Biochemist: A phenylalanine on one of the target's helices lies against both CDR1 and CDR3 of our starting nanobody. The target is a bacterial DUF2442 domain-containing protein.

Target sequence: MREYYDEKIKDIVFVASEIICAKSVEPLENYRLLITFSNCEKKVYDALALLEKPNFAPLKNKAFFNTARVECGTVVWNDELDLCPEDLWEKSKTI

Starting nanobody, numbered sequentially along the chain: QVQLVESGGGLVQAGGSLRLSCAASGFTHPIIVMAWYRQAPGKEREWVAAINVRFDEPKYADSVKGRFTISRDNAKNTVYLQMNSLKPEDTAVYYCYVYTDGEYWGQGTQVTVSA

Predicted complex (target, then binder):
Amino acid sequence: MREYYDEKIKDIVFVASEIICAKSVEPLENYRLLITFSNCEKKVYDALALLEKPNFAPLKNKAFFNTARVECGTVVWNDELDLCPEDLWEKSKTI
Amino acid sequence: QVQLVESGGGLVQAGGSLRLSCAASGFTHPIIVMAWYRQAPGKEREWVAAINVRFDEPKYADSVKGRFTISRDNAKNTVYLQMNSLKPEDTAVYYCYVYTDGEYWGQGTQVTVSA
Repeated sequence: MREYYDEKIKDIVFVASEIICAKSVEPLENYRLLITFSNCEKKVYDALALLEKPNFAPLKNKAFFNTARVECGTVVWNDELDLCPEDLWEKSKTI
Repeated sequence: QVQLVESGGGLVQAGGSLRLSCAASGFTHPIIVMAWYRQAPGKEREWVAAINVRFDEPKYADSVKGRFTISRDNAKNTVYLQMNSLKPEDTAVYYCYVYTDGEYWGQGTQVTVSA
């Protein structure tokens, strides 16, 4: 959240801060995802460790993994398989 | 009982076209992904194309982009692979793949592209 003083109204105005979220995703080799964020930064998310979890194991199949798509600011494969939005930003590495 | 039946394979000259079909039946769970894989002699099976049913959006391996088109018939649970501008390197057994509550594979259909 940003705030600034507006001289015309002589009061503090709150400007909602921009939320950084995923805008697009491109699957890479070795279960990695190239994610472009709303601030135009590109980061690589390594999904290999995620695939060890039982509910994410189906993504070991490249056909399924490669259908990754951004919906509502995060990466989604279906209604039960999506990434935590905070994990995308925090765990992805800048290229 | 789940069944995947591929058809449409055969022998074709380089530059030619083939259309593969895969009829899926017997599924008790919603289909999530329909895809094609291929395996050339002495090589590992490789992904060719997929459709995520929820997105209805095709995805392709780089080696086939612009030449192959995956599509499906929503009413019939059938997935197609239109293969154009075929090259000898496309010679392989092509496998239908379906993901629902588990993974299901077809028996494969041979595609041979002669020079």

Structural biologist: That is the target's Phe64. The structures are all computed, and the binding outcomes come from them, with nothing measured. Each variant is compared with the template, the best design so far.

Biochemist: Do R54Y and Y99Q together improve, impair or maintain binding?

Structural biologist: They likely improve it, and become part of the template. In CDR2, Arg54 forms salt bridges with the target's Glu71 and Asp79; tyrosine instead rests against Asn78 and Asp79, while the binder's Phe55 gains contact with Glu71. In CDR3, Gln99 keeps tyrosine's contact with the target's Phe64 and hydrogen-bonds to the Pro58 backbone. Either edit could be responsible.

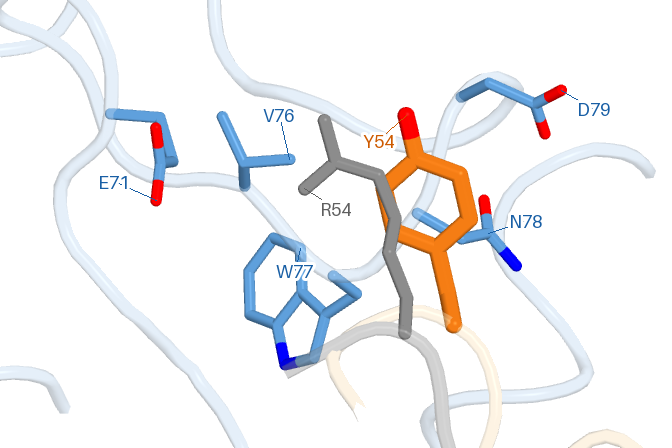
R54Y near target Glu71, Asn78 and Asp79, with the old side chain gray, the new one orange and target residues blue. These views use one predicted model apiece and draw its polar contacts as dashes; the description keeps to bonds found in a majority of the models.

Biochemist: Does V33I gain or lose affinity?

Structural biologist: It loses predicted affinity. Val33 in CDR1 touches the target's Ala63 and Phe64, but isoleucine reaches only Phe64, and the binder's Tyr97 also loses Ala63. The extra carbon may disturb a close fit.

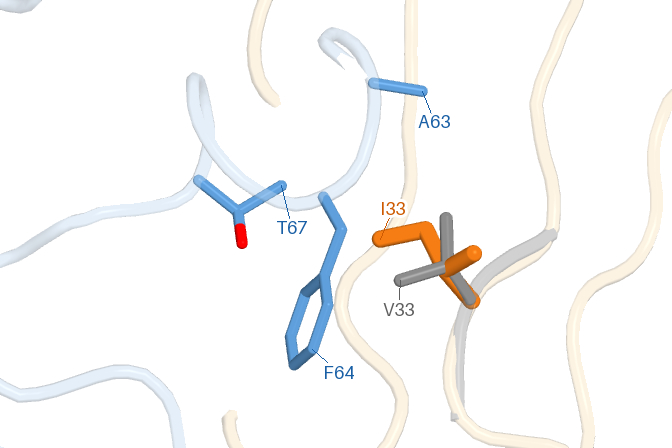
V33I beside target Ala63, Phe64 and Thr67.

Biochemist: How does N52Q stack up against the template?

Structural biologist: Far behind in predicted binding, with no reliable placement on the target. Asn52 in CDR2 hydrogen-bonds to the target's Thr67 and the backbone of Trp77. Glutamine offers the same amide on a longer arm, so reach probably matters.

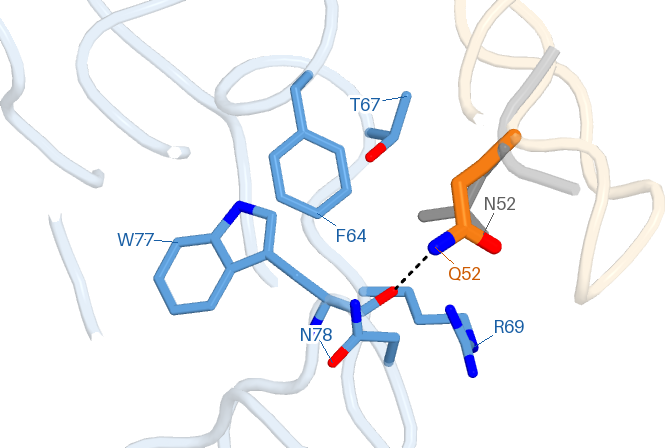
N52Q near target Thr67 and Trp77.

Biochemist: What would F55H with K59M, both in CDR2, do to binding?

Structural biologist: Likely impair it. Phe55 covers the target's Arg69, Glu71, Val76 and Trp77. Histidine keeps only Arg69, adding a hydrogen bond to the Thr67 backbone. Met59 retains lysine's contact with the target's Thr67 and adds Asn66. I suspect the lost nonpolar coverage, though the edits aren't separated.

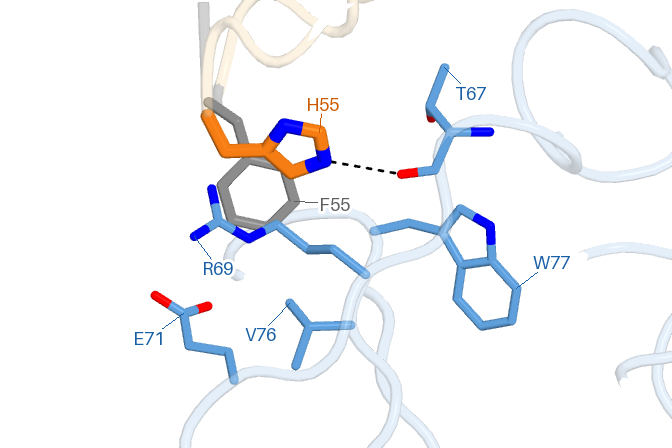
F55H among target Thr67, Arg69, Glu71, Val76 and Trp77.

Biochemist: Is affinity gained or lost with N52Y and K59Q?

Structural biologist: The predicted loss is large, and the complex is too uncertain to read new contacts. Both original residues touch the target's Thr67. A bulky ring is unlikely to reproduce Asn52's hydrogen bonds, although Gln59 may contribute too.

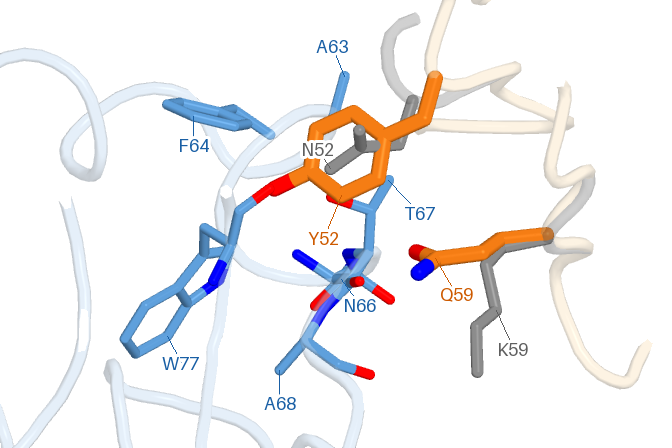
N52Y and K59Q laid onto the earlier design's pose, near target Asn66, Thr67 and Trp77.

Biochemist: Where does Y54K stand?

Structural biologist: Behind the template in the prediction. Lysine trades tyrosine's packing against the target's Asn78 and Asp79 for a salt bridge with Asp79. An exposed charge pair competes with water, so it may be worth less than the ring's broad contact.

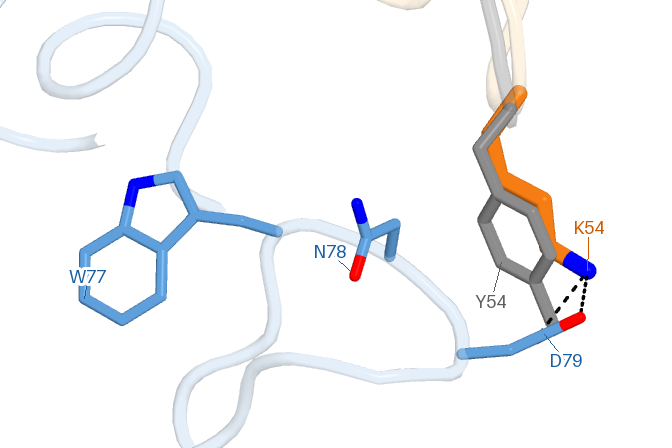
Y54K beside target Trp77, Asn78 and Asp79.

Biochemist: Would Y54R with Q99E help or hurt?

Structural biologist: Likely hurt. Arg54 regains its salt bridges to the target's Glu71 and Asp79 and still touches Asn78, but the binder's Phe55 loses Glu71. Glu99 stays against the target's Phe64 but, lacking an amide to donate, drops the hydrogen bond to the Pro58 backbone. The binder's Glu103 also loses its bond to the target's Asn61.

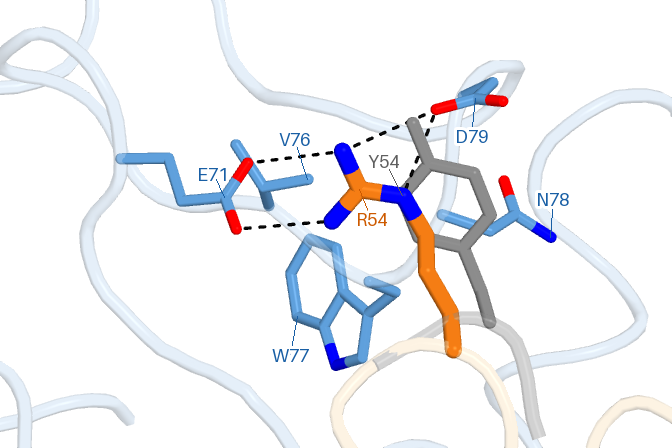
Y54R near target Glu71, Asn78 and Asp79.

Biochemist: Does A50I, in CDR2, raise or lower affinity?

Structural biologist: It lowers predicted affinity. Ala50 touches the target's Ala63, and isoleucine adds Thr67. New contacts appear elsewhere, but the binder's Val33 and framework Tyr37 lose Ala63, including Tyr37's hydrogen bond to its backbone. The added bulk seems to displace the helix from its seat.

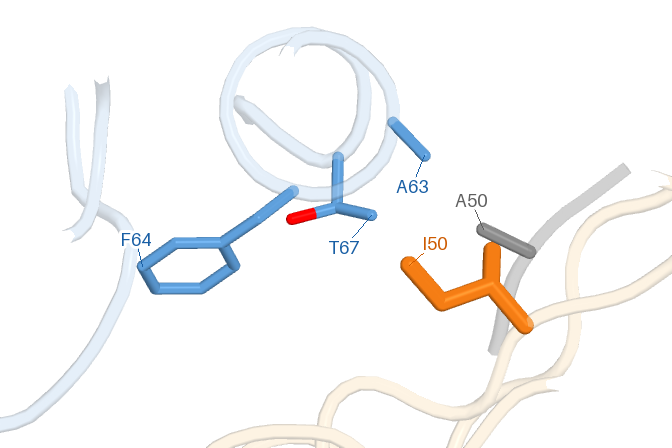
A50I beside target Ala63, Phe64 and Thr67.

Biochemist: How does Y54M with E103R compare?

Structural biologist: It is predicted to fall far behind, without a dependable binding arrangement. Methionine removes the ring lying against the target's Asn78 and Asp79, while arginine reverses the charge of a CDR3 residue that hydrogen-bonds to the target's Asn61. Their effects can't be separated.

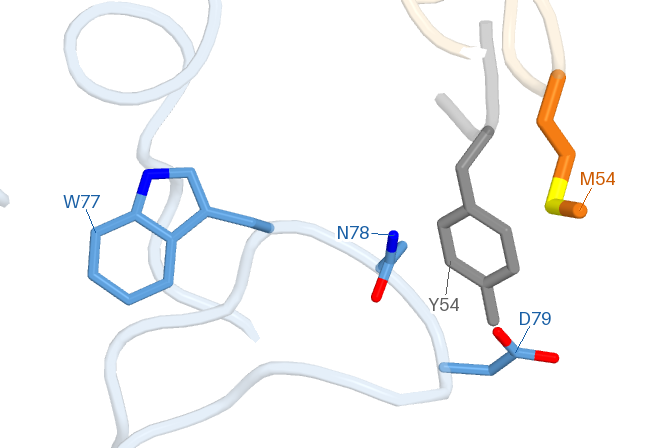
Y54M laid onto the earlier design's pose, near target Trp77, Asn78 and Asp79.

Biochemist: What is your estimate for F55L with K59H?

Structural biologist: Binding is likely much impaired. Leu55 touches only the target's Arg69, giving up Glu71, Val76 and Trp77. His59 keeps the target's Thr67 and hydrogen-bonds to the Asn66 backbone. Hydrophobicity alone may not replace phenylalanine's broad face, though position 59 again changes alongside it.

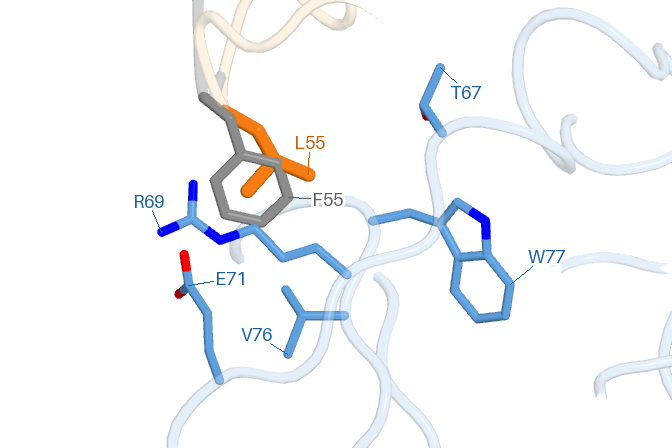
F55L among target Arg69, Glu71, Val76 and Trp77.

Biochemist: Does Y54K with K59S gain or lose affinity?

Structural biologist: It is expected to lose. Lys54 touches the target's Asn78 and pairs with Asp79, Ser59 maintains contact with Thr67, and the binder's Phe55 loses Glu71. Y54K alone already falls behind, so this says little about serine.

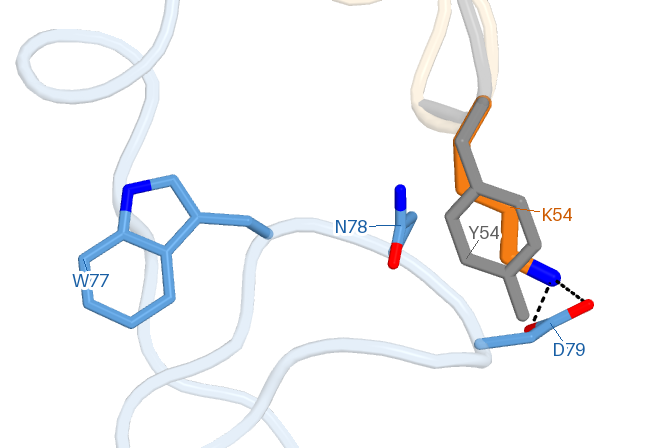
Y54K near target Trp77, Asn78 and Asp79.

Biochemist: How do Y54R and E57G measure up?

Structural biologist: Far behind in modelled binding. Arg54 again pairs with the target's Glu71 and Asp79. Glu57 in CDR2 forms a salt bridge with the target's Arg69, which glycine hardly reaches. Removing the side chain might also loosen the loop, but neither edit is isolated.

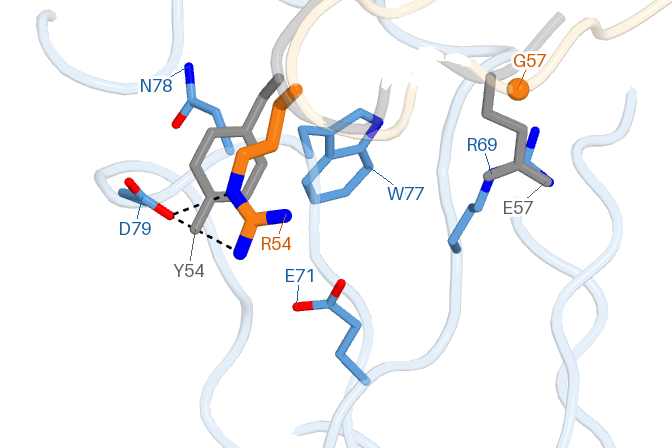
Y54R and E57G near target Arg69, Glu71 and Asp79.

Biochemist: Would Y54F with Y97K improve or impair binding?

Structural biologist: Likely impair it severely; no trustworthy complex emerges. Position 54 loses only a hydroxyl. Tyr97 in CDR3 lies against the target's Asn61 and Ala63 and hydrogen-bonds to Asn61. A lysine charge in that sheltered spot seems the likelier problem, though that is unproven.

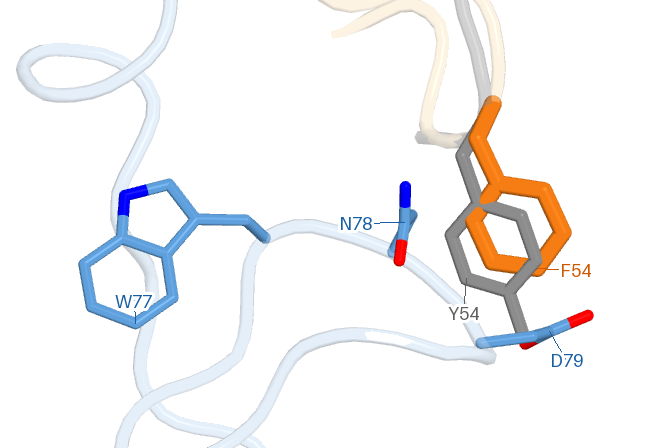
Y54F beside target Trp77, Asn78 and Asp79.

Biochemist: Which way does Y97F move affinity?

Structural biologist: Upward in the prediction, so it joins the template. Phenylalanine still meets the target's Asn61 and Ala63, but the hydroxyl's hydrogen bond to Asn61 goes, as does the one from the binder's Glu103. These contacts don't explain the gain.

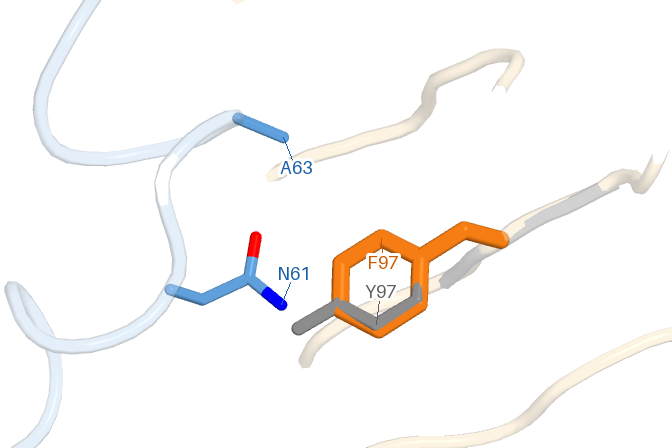
Y97F beside target Asn61 and Ala63.

Biochemist: How does Y54K with Q99V stack up?

Structural biologist: Far behind, by prediction. Lys54 contacts the target's Asn78 and pairs with Asp79. Val99 loses glutamine's hold on the Pro58 backbone and Phe64, only grazing Asn61, and the binder's Tyr37 loses its hydrogen bond to Asn61. The drop exceeds that of Y54K on the earlier template, suggesting valine adds to the cost.

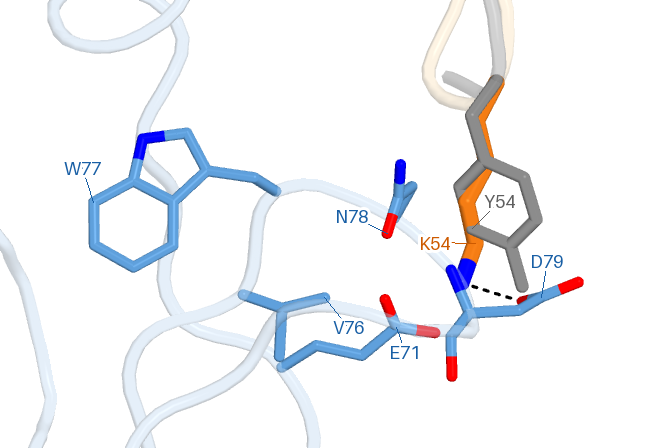
Y54K near target Glu71, Asn78 and Asp79.

Biochemist: What do you expect from F97T with E103D?

Structural biologist: They likely improve binding, and both enter the template. Thr97 gives up the ring's contacts and has no consistent target partner. The shorter Asp103 hydrogen-bonds to the target's Asn61, which glutamate only brushes. The binder's Gln99 now also bonds to Asn61, while Tyr37 stops doing so. Removing the ring may let these polar groups settle around Asn61, but the credit belongs to the pair.

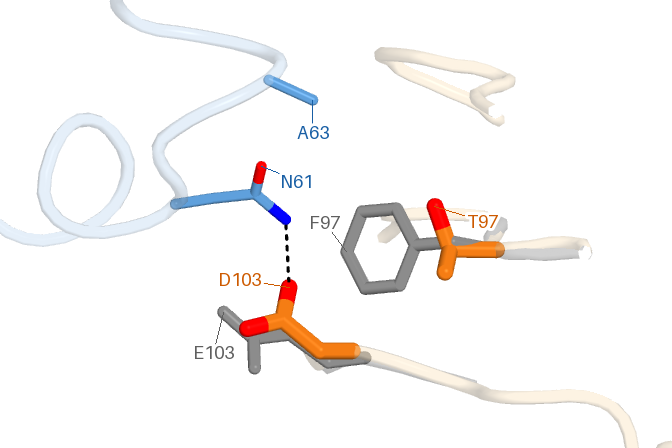
F97T and E103D beside target Asn61 and Ala63.

Biochemist: Does E57K gain or lose affinity?

Structural biologist: Neither; predicted affinity is about the same, and the template keeps glutamate. Lysine still lies against the target's Arg69, but puts a like charge where the salt bridge was. That bridge seems dispensable, perhaps because both side chains can reach water. The binder's Lys59 also gains a hydrogen bond to the target's Ala68 backbone, which may compensate.

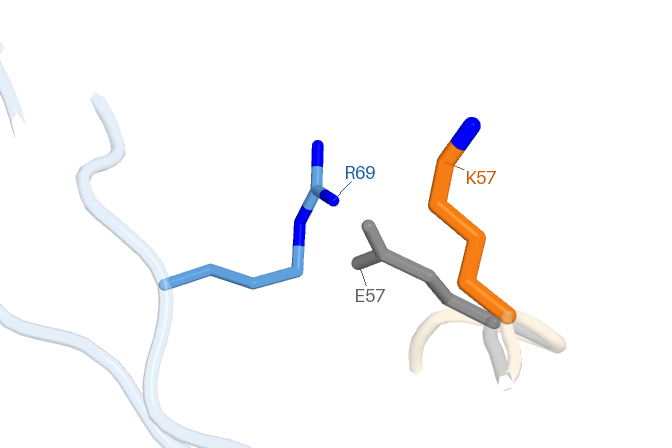
E57K beside target Arg69.

Biochemist: Where does V33I with E57Y land?

Structural biologist: Far behind in the prediction, which cannot place it with confidence. Isoleucine, already unfavorable alone, enlarges the residue facing the target's Ala63 and Phe64. Tyrosine puts a rigid ring in place of a flexible chain beside Arg69 and may add to the cost.

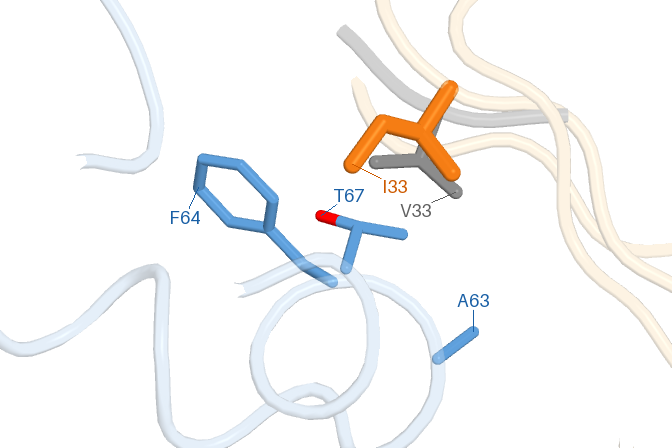
V33I laid onto the earlier design's pose, near target Ala63, Phe64 and Thr67.

Biochemist: Would I32V with E57P improve, impair or maintain binding?

Structural biologist: Likely impair it greatly, again leaving the binding mode unresolved. Valine shortens a CDR1 side chain touching the target's Phe64. Proline removes the partner of the target's Arg69 and could distort the CDR2 backbone. Either might be responsible.

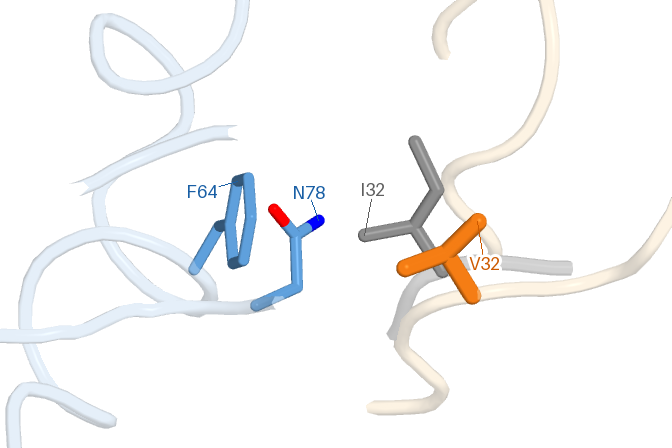
I32V laid onto the earlier design's pose, near target Phe64 and Asn78.

Biochemist: Which design is best overall?

Structural biologist: The one carrying R54Y, Y97T, Y99Q and E103D relative to the start. Its interface is modelled with confidence, and its predicted binding is far better than the starting nanobody's.

Final sequence: QVQLVESGGGLVQAGGSLRLSCAASGFTHPIIVMAWYRQAPGKEREWVAAINVYFDEPKYADSVKGRFTISRDNAKNTVYLQMNSLKPEDTAVYYCTVQTDGDYWGQGTQVTVSA

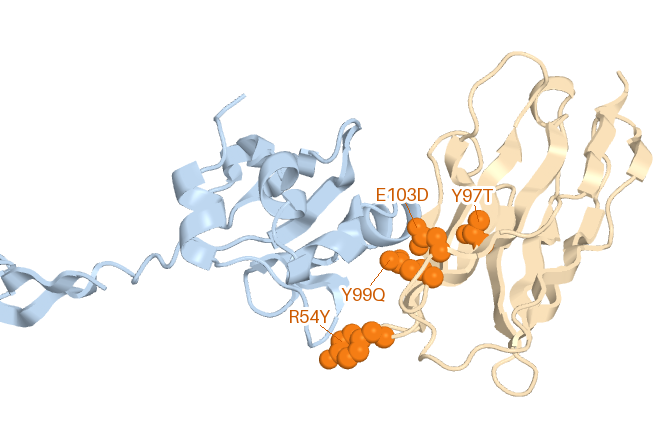
The final complex, with the target pale blue, the binder pale orange and side chains that differ from the start as orange spheres.

Biochemist: So what does this target want from a binder?

Structural biologist: The predictions favor a close fit around the target's Ala63 and Phe64, supplied by the binder's Ile32, Val33, Tyr37, Trp47 and a small Ala50. They favor a short amide, Asn52, bridging the target's Thr67 and Trp77 backbone. Aromatic rings suit the neighboring surface: the binder's Phe55 across Arg69, Glu71, Val76 and Trp77, and Tyr54 against Asn78 and Asp79. In CDR3, they favor Gln99 and Asp103 hydrogen-bonding to the target's Asn61, alongside a small Thr97, with Gln99 also reaching the Pro58 backbone.

The predictions argue against enlarging binder positions 33, 50 or 52, or giving 54 a positive charge just because the target is acidic there. Position 57 accepts glutamate or lysine, while glycine, proline and tyrosine appear only in poorly faring pairs. Overall, fit and well-placed hydrogen bonds seem to count for more than salt bridges.